Designing a minibinder against a DUF4258 protein

The target is a bacterial protein containing a DUF4258 domain, and the sequence used here may be just one domain of it.

Target sequence: MENVKYELSQHALIRLQERKVESAWLEQVITQPEKTEPDPDDPALEHRLAAIAERGYRVLRVVCDPRATPLKIITVHFDRSVKGKL

The binder is a helical miniprotein of 84 residues, which starts as: SLSLEEYVRIGREIIKNAEKYSDEEIARFTVGFIERIAEVEGINFRDLLNRFRDEDGNFKPDPIRVLYVMVRRGEKLLERLRAQ

This is the structural model for those sequences.
Amino acid sequence: MENVKYELSQHALIRLQERKVESAWLEQVITQPEKTEPDPDDPALEHRLAAIAERGYRVLRVVCDPRATPLKIITVHFDRSVKGKL
Amino acid sequence: SLSLEEYVRIGREIIKNAEKYSDEEIARFTVGFIERIAEVEGINFRDLLNRFRDEDGNFKPDPIRVLYVMVRRGEKLLERLRAQ
């Protein structure tokens, strides 16, 4: 029953709606990522990735700022370039 | 035209209030920010810009992420310049 602690900007909320990302999928990726990597242009930012079974194992990429408390979600998207490669 | 300091300040405001701006508005601001960064660092504007774009010319994965990166890069650049 423990709540996952994170912060969504209004922009990130809009992205969730536009890209049809359920909050449960976001929470899965941020708590149990299959892959975590630094942002290629700012190593202080993080990308967390996991395949989403409900979406045909498409990979959800979550860009976040782990220095923020709670964790700040910058944006989300389904990344086709890594499909089946996690 | 905006100074590097102004780009950093306004970029922070856009990030804080991102719901008030379209992706197009964020992207246009971010292109100008990249151009100013390139000028100050003495590097090619188009080379820097293209690091952040996908094959379709869109900011990866969207403009807000690139703006975040530019604000932090600008902050570090300003710190370096002030230390001189």

The site on the target spans a helical stretch bearing Q10, H11, I14 and R15, a strand surface that includes H47, R61, V63, I74, T75 and H77, and loops carrying the acidic D39, D41, D42 and D79.

All structures and binding changes described here are computed, and none has been checked by measurement. Each mutant is made from the working design, the best so far, and compared with it. Mutations always refer to the binder.

1. Problem: What does R65K, in helix 4, do to the starting design?

Solution: Predicted affinity is essentially unchanged. Binder R65 forms salt bridges with target D39 and D41, and lysine keeps them while also touching target I74. Elsewhere, binder Y68 reaches target K72, but binder R51 loses its salt bridge to target D41 and binder K76 comes near the like-charged target R67. Either long, positive side chain appears to suit this acidic loop. The mutation is not kept.

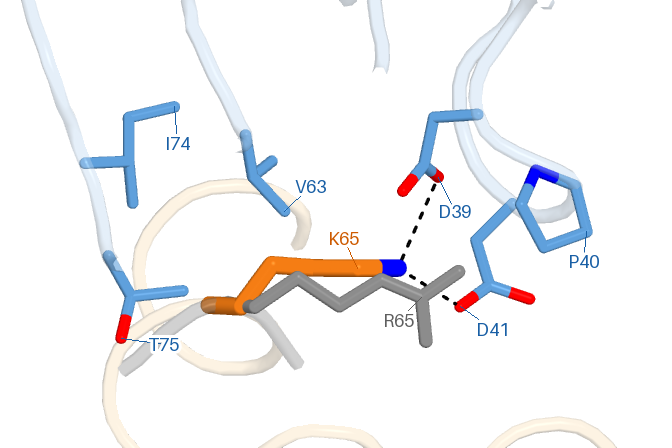
R65K near target D39, D41 and I74, with the old side chain gray, the new one orange and target residues blue. Here and below, any dashes link polar atoms that lie close in one sampled model; the text counts only contacts that most of the models share.

2. Problem: How does the binder respond to P61R, in the loop before helix 4?

Solution: The mutant ranks lower. The proline rests against target H77, whereas the arginine mutant cannot be placed reliably on the target, so its contacts are unknown. Proline may hold the loop in shape, and arginine may also be repelled by the nearby target R61. Proline stays.

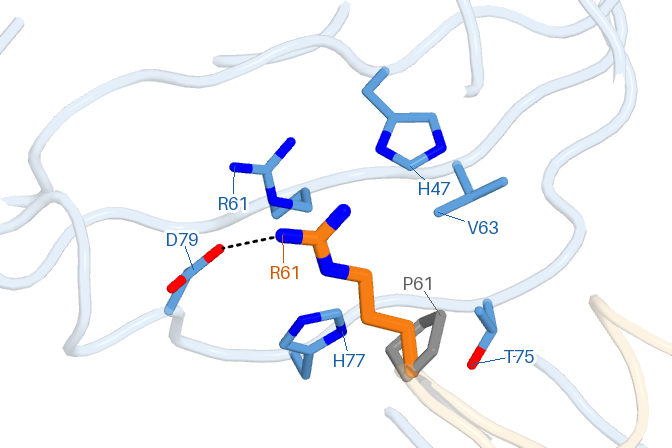
P61R with target H47, R61, H77 and D79.

3. Problem: What happens with D62I, in the same loop?

Solution: Predicted affinity decreases sharply. Binder D62 forms salt bridges with target R15 and R19 and a hydrogen bond with target T75. The mutant has no dependable modelled position. Isoleucine can make neither kind of interaction, which probably leaves this positive, polar patch without a partner. The aspartate is retained.

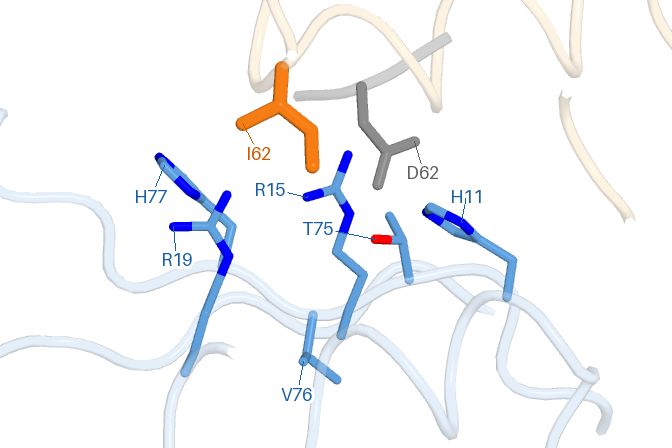
D62I with target H11, R15, R19 and T75.

4. Problem: What is the effect of I64V, in helix 4?

Solution: The two designs rank about equally. Valine lies against target H11 just as isoleucine does, so the smaller branched side chain seems sufficient. Binder D62 loses its salt bridge to target R19 at no evident cost. The working design keeps I64.

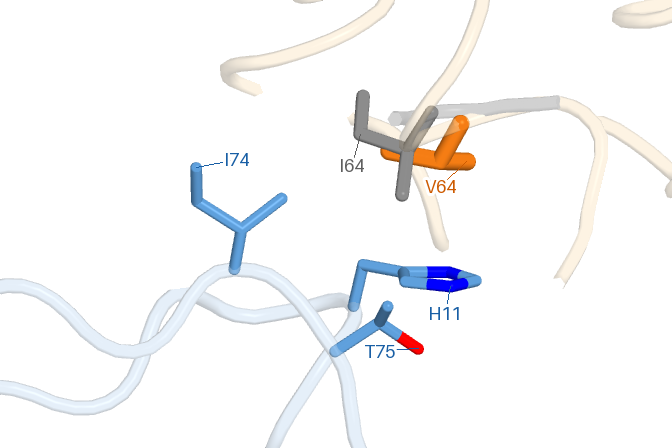
I64V with target H11, I74 and T75.

5. Problem: How does R65W compare with the working design?

Solution: It is predicted to bind far more weakly. Tryptophan lacks the charge that pairs binder R65 with target D39 and D41, and no trustworthy arrangement of the complex emerges. Both the lost charge and the bulky ring could contribute. The mutation is dropped.

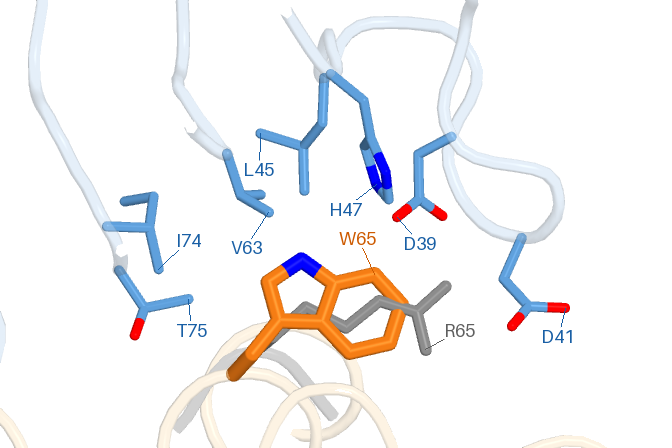
R65W with target D39, D41, L45 and V63.

6. Problem: And what of R65I?

Solution: This mutation is computed to be highly unfavorable. The salt bridges to target D39 and D41 again become impossible, and the binder's placement is uncertain. Since compact isoleucine fares poorly like tryptophan, while lysine is tolerated, the missing charge is a likelier cause than bulk. R65 remains.

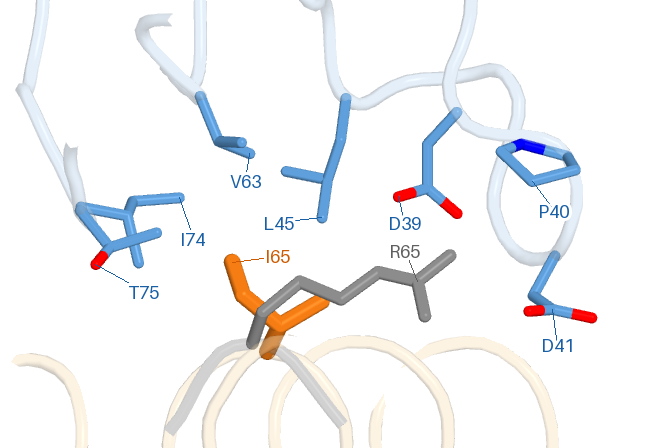
R65I with target D39, D41, V63 and I74.

7. Problem: What comes of combining D23E+K60Y+Y68V?

Solution: Predicted affinity increases. In helix 2, binder E23 keeps the aspartate's salt bridge to target R15 and also lies along that side chain. In the loop, K60 has no lasting target contact, but Y60 rests against target R61 and D79 and hydrogen bonds to both. In helix 4, V68 keeps the tyrosine's contact with target I74 and gives up L45. Binder I64 and R72 also settle against target T75 and D42, respectively. The new tyrosine is a plausible source of the gain, though this mutant cannot separate the three mutations. All are carried into the working design.

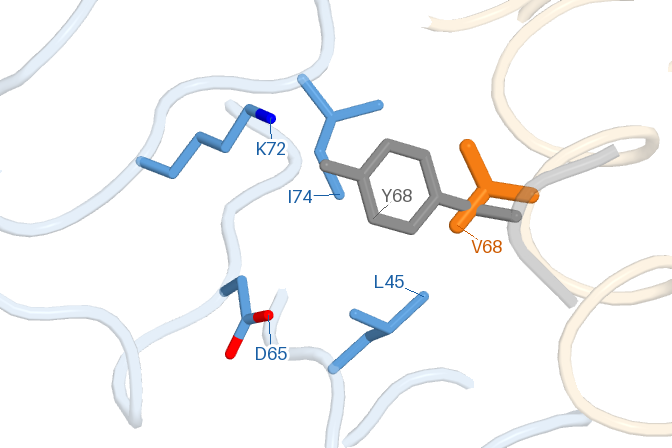
Y68V with target L45, D65, K72 and I74.

8. Problem: What does K76R, further along helix 4, do?

Solution: The mutant is expected to be a stronger binder. The lysine has no persistent partner, whereas arginine forms a salt bridge with target D42, perhaps because its broad charged tip reaches the carboxylate more easily. Binder R72 also gains contact with target L45 and is no longer close to the positive target R67. K76R joins the working design.

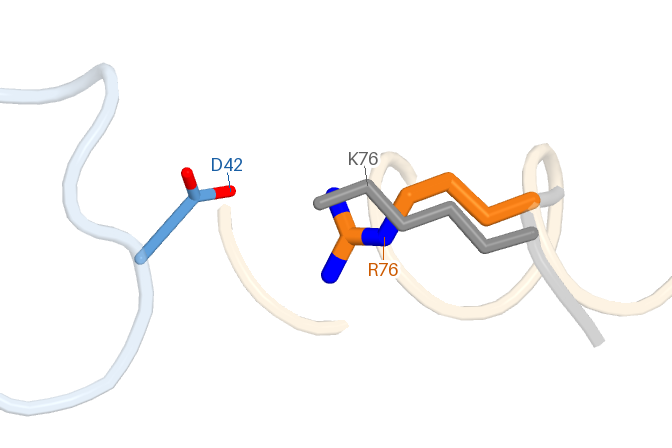
K76R with target D42.

9. Problem: How does E19D, in the loop before helix 2, fare?

Solution: It is computed to be roughly neutral. Binder E19 touches target Q10 and I14, and the shorter aspartate reaches only Q10. The I14 contact therefore seems to matter little. E19 is left in place.

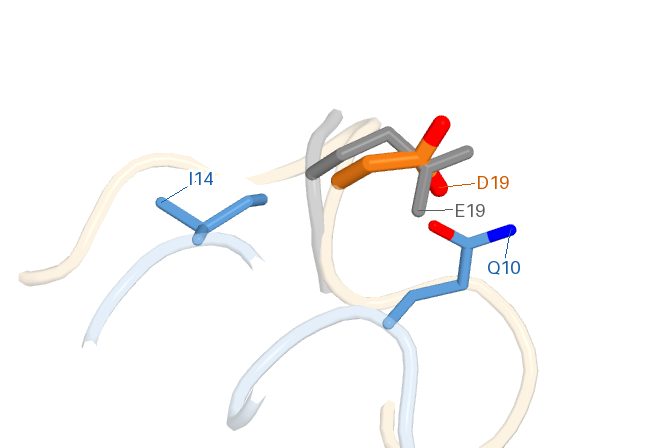
E19D with target Q10 and I14.

10. Problem: What is the result of E19D+E23D+R76Q?

Solution: The mutant ranks far lower. Binder D19 again touches target Q10 without I14, and D23 preserves the salt bridge to target R15. Neutral Q76 loses the salt bridge to target D42. Binder R72 leaves target L45 and is once more near target R67, while binder I64 loses target T75. Because E19D alone is neutral and D23 keeps its partner, R76Q is the leading suspect, but it is not tested alone. None of these mutations is kept.

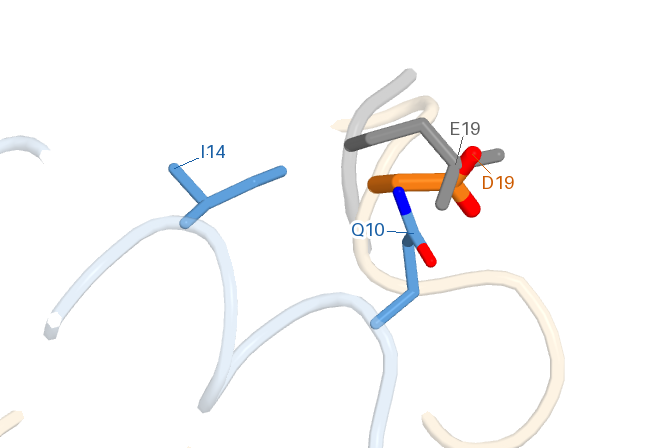
E19D, as part of the triple mutant, with target Q10 and I14.

11. Problem: What follows from E23R, in helix 2?

Solution: A large decrease in affinity is predicted. Binder E23 pairs with target R15, and the mutant yields no reliable complex. Glutamate and aspartate both make this salt bridge, so the likely explanation is that arginine turns attraction into repulsion. The working design keeps E23.

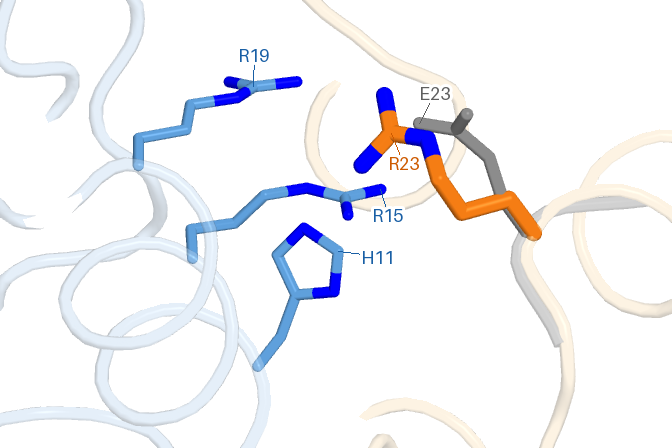
E23R, laid onto the working design's pose, with target H11, R15 and R19.

12. Problem: What does V69S, in helix 4, change?

Solution: The mutant is expected to be a much weaker binder. Binder V69 sits snugly against target D41 and D42, and with serine the binder's position becomes uncertain. Even beside acidic residues, a nonpolar side chain may be needed to fill the space, and serine may also make the helix less stable. Valine stays.

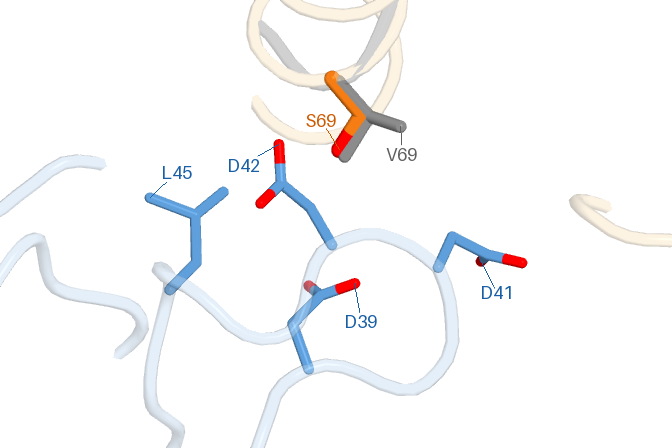
V69S, laid onto the working design's pose, with target D39, D41, D42 and L45.

13. Problem: How does T30I, in helix 2, affect the design?

Solution: It is predicted to bind far more tightly. Neither threonine nor isoleucine makes steady contact with the target. Elsewhere, binder P61 gains target H47 and binder D62 gains target H11, while binder E19, I64 and R72 lose target I14, T75 and L45, respectively. These shifts do not explain so large a change. Isoleucine may improve the binder's own core and steady its binding face, but that is an inference. This mutant becomes the working design.

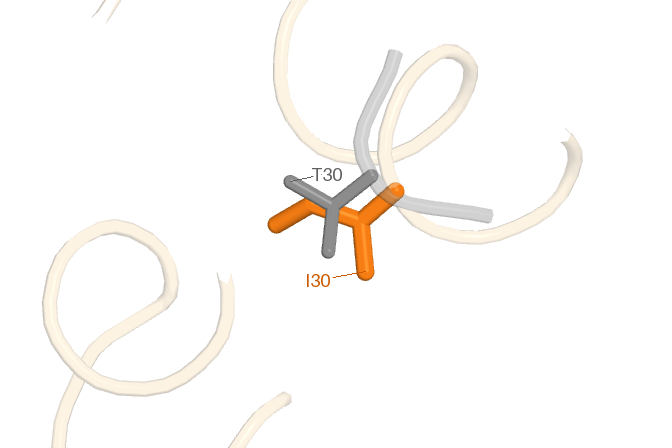
T30I, with no target residue close enough to be drawn.

14. Problem: Where does E39K+Y60K+V68Y rank?

Solution: It falls far below the working design. Binder position 39, in helix 2, has no steady target contact with either side chain. K60 loses the tyrosine's hydrogen bonds to target R61 and D79. Binder Y68 keeps target I74, adds target L45, D65 and K72, and hydrogen bonds to that aspartate. Meanwhile binder P61 loses target H47 and R61, and binder D62 leaves target H11 and lies against R15. The added contacts evidently do not make up for the rest. Losing Y60 may be the main cost, though the mutations cannot be told apart here. All are discarded.

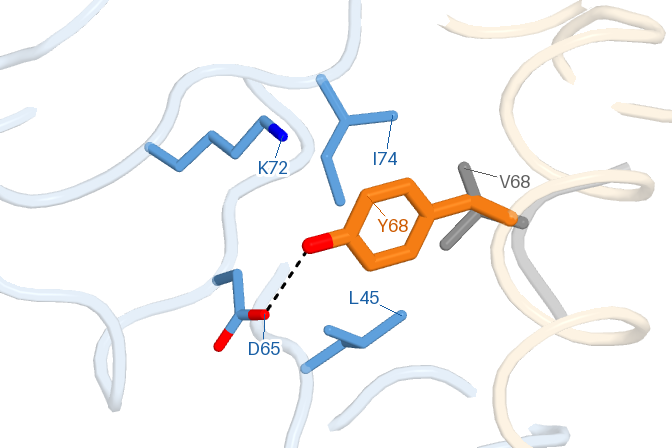
V68Y with target L45, D65, K72 and I74.

15. Problem: What is the outcome of R65Y?

Solution: Predicted affinity decreases greatly. The tyrosine keeps the arginine's contact with target V63 and hydrogen bonds to target D39, but the salt bridges to D39 and D41 are gone. The preceding loop also shifts: binder Y60 trades target R61 and D79 for H77, and binder P61 gains a backbone hydrogen bond with target R19. Together with the tryptophan and isoleucine results, this suggests that position 65 needs a positive charge, for which a hydrogen bond is no substitute. Arginine is retained.

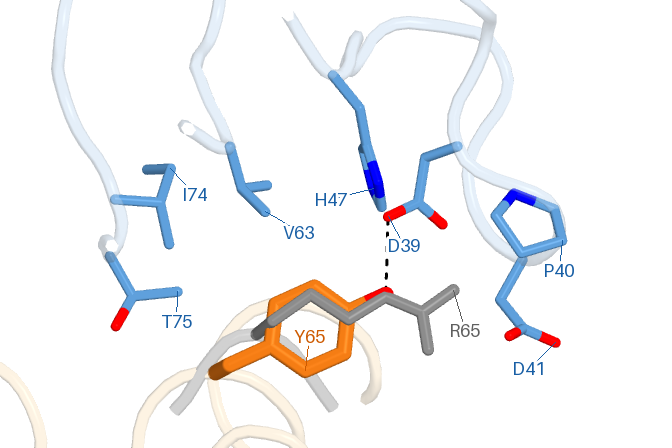
R65Y with target D39, D41 and V63.

16. Problem: How does Y60H, in the loop before helix 4, compare?

Solution: The mutation is computed to be unfavorable. Binder Y60 hydrogen bonds to target R61 and D79, whereas histidine holds no steady contact. Binder P61 also loses target H47 and R61, although binder R72 regains target L45. Histidine is probably too short to put a polar group where the tyrosine hydroxyl sits. Since lysine also makes no lasting contact, both ring and reach may matter. Y60 stays.

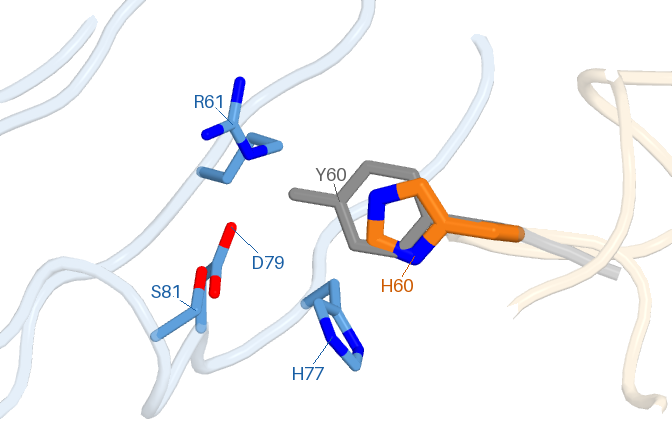
Y60H with target R61, H77, D79 and S81.

The best design overall is that of mutant 13, carrying D23E+T30I+K60Y+Y68V+K76R. It ranks far higher than the start, and its interface is predicted with confidence.

Final sequence: SLSLEEYVRIGREIIKNAEKYSEEEIARFIVGFIERIAEVEGINFRDLLNRFRDEDGNFYPDPIRVLVVMVRRGERLLERLRAQ

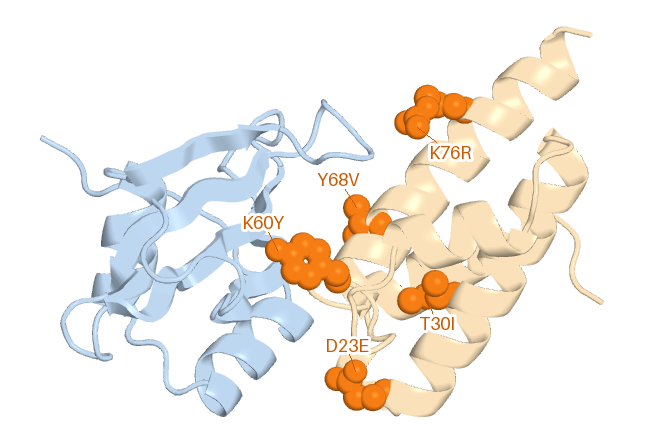
The final complex, with the target pale blue, the binder pale orange and the side chains that differ from the start as orange spheres.

What does this target want from a binder? The predictions favor matching its charged patches. Facing the target's acidic D39, D41 and D42, they favor arginine or lysine at binder position 65 and arginine at 76, supported by binder R51 and R72, which are not varied. Facing target R15, they favor aspartate at binder position 62 and an acidic side chain at 23.

Among uncharged binder residues, they favor tyrosine at 60 to link target R61 and D79, proline at 61 against target H77, and valine at 69 against the acidic loop. Isoleucine or valine serves at 64, valine appears sufficient at 68, and either acid serves at 19. Away from the interface, isoleucine is strongly preferred to threonine at 30.

The predictions argue against uncharged side chains at binder position 65, isoleucine at 62, arginine at 23 or 61, serine at 69 and histidine at 60, and less certainly against lysine at 60 and glutamine at 76.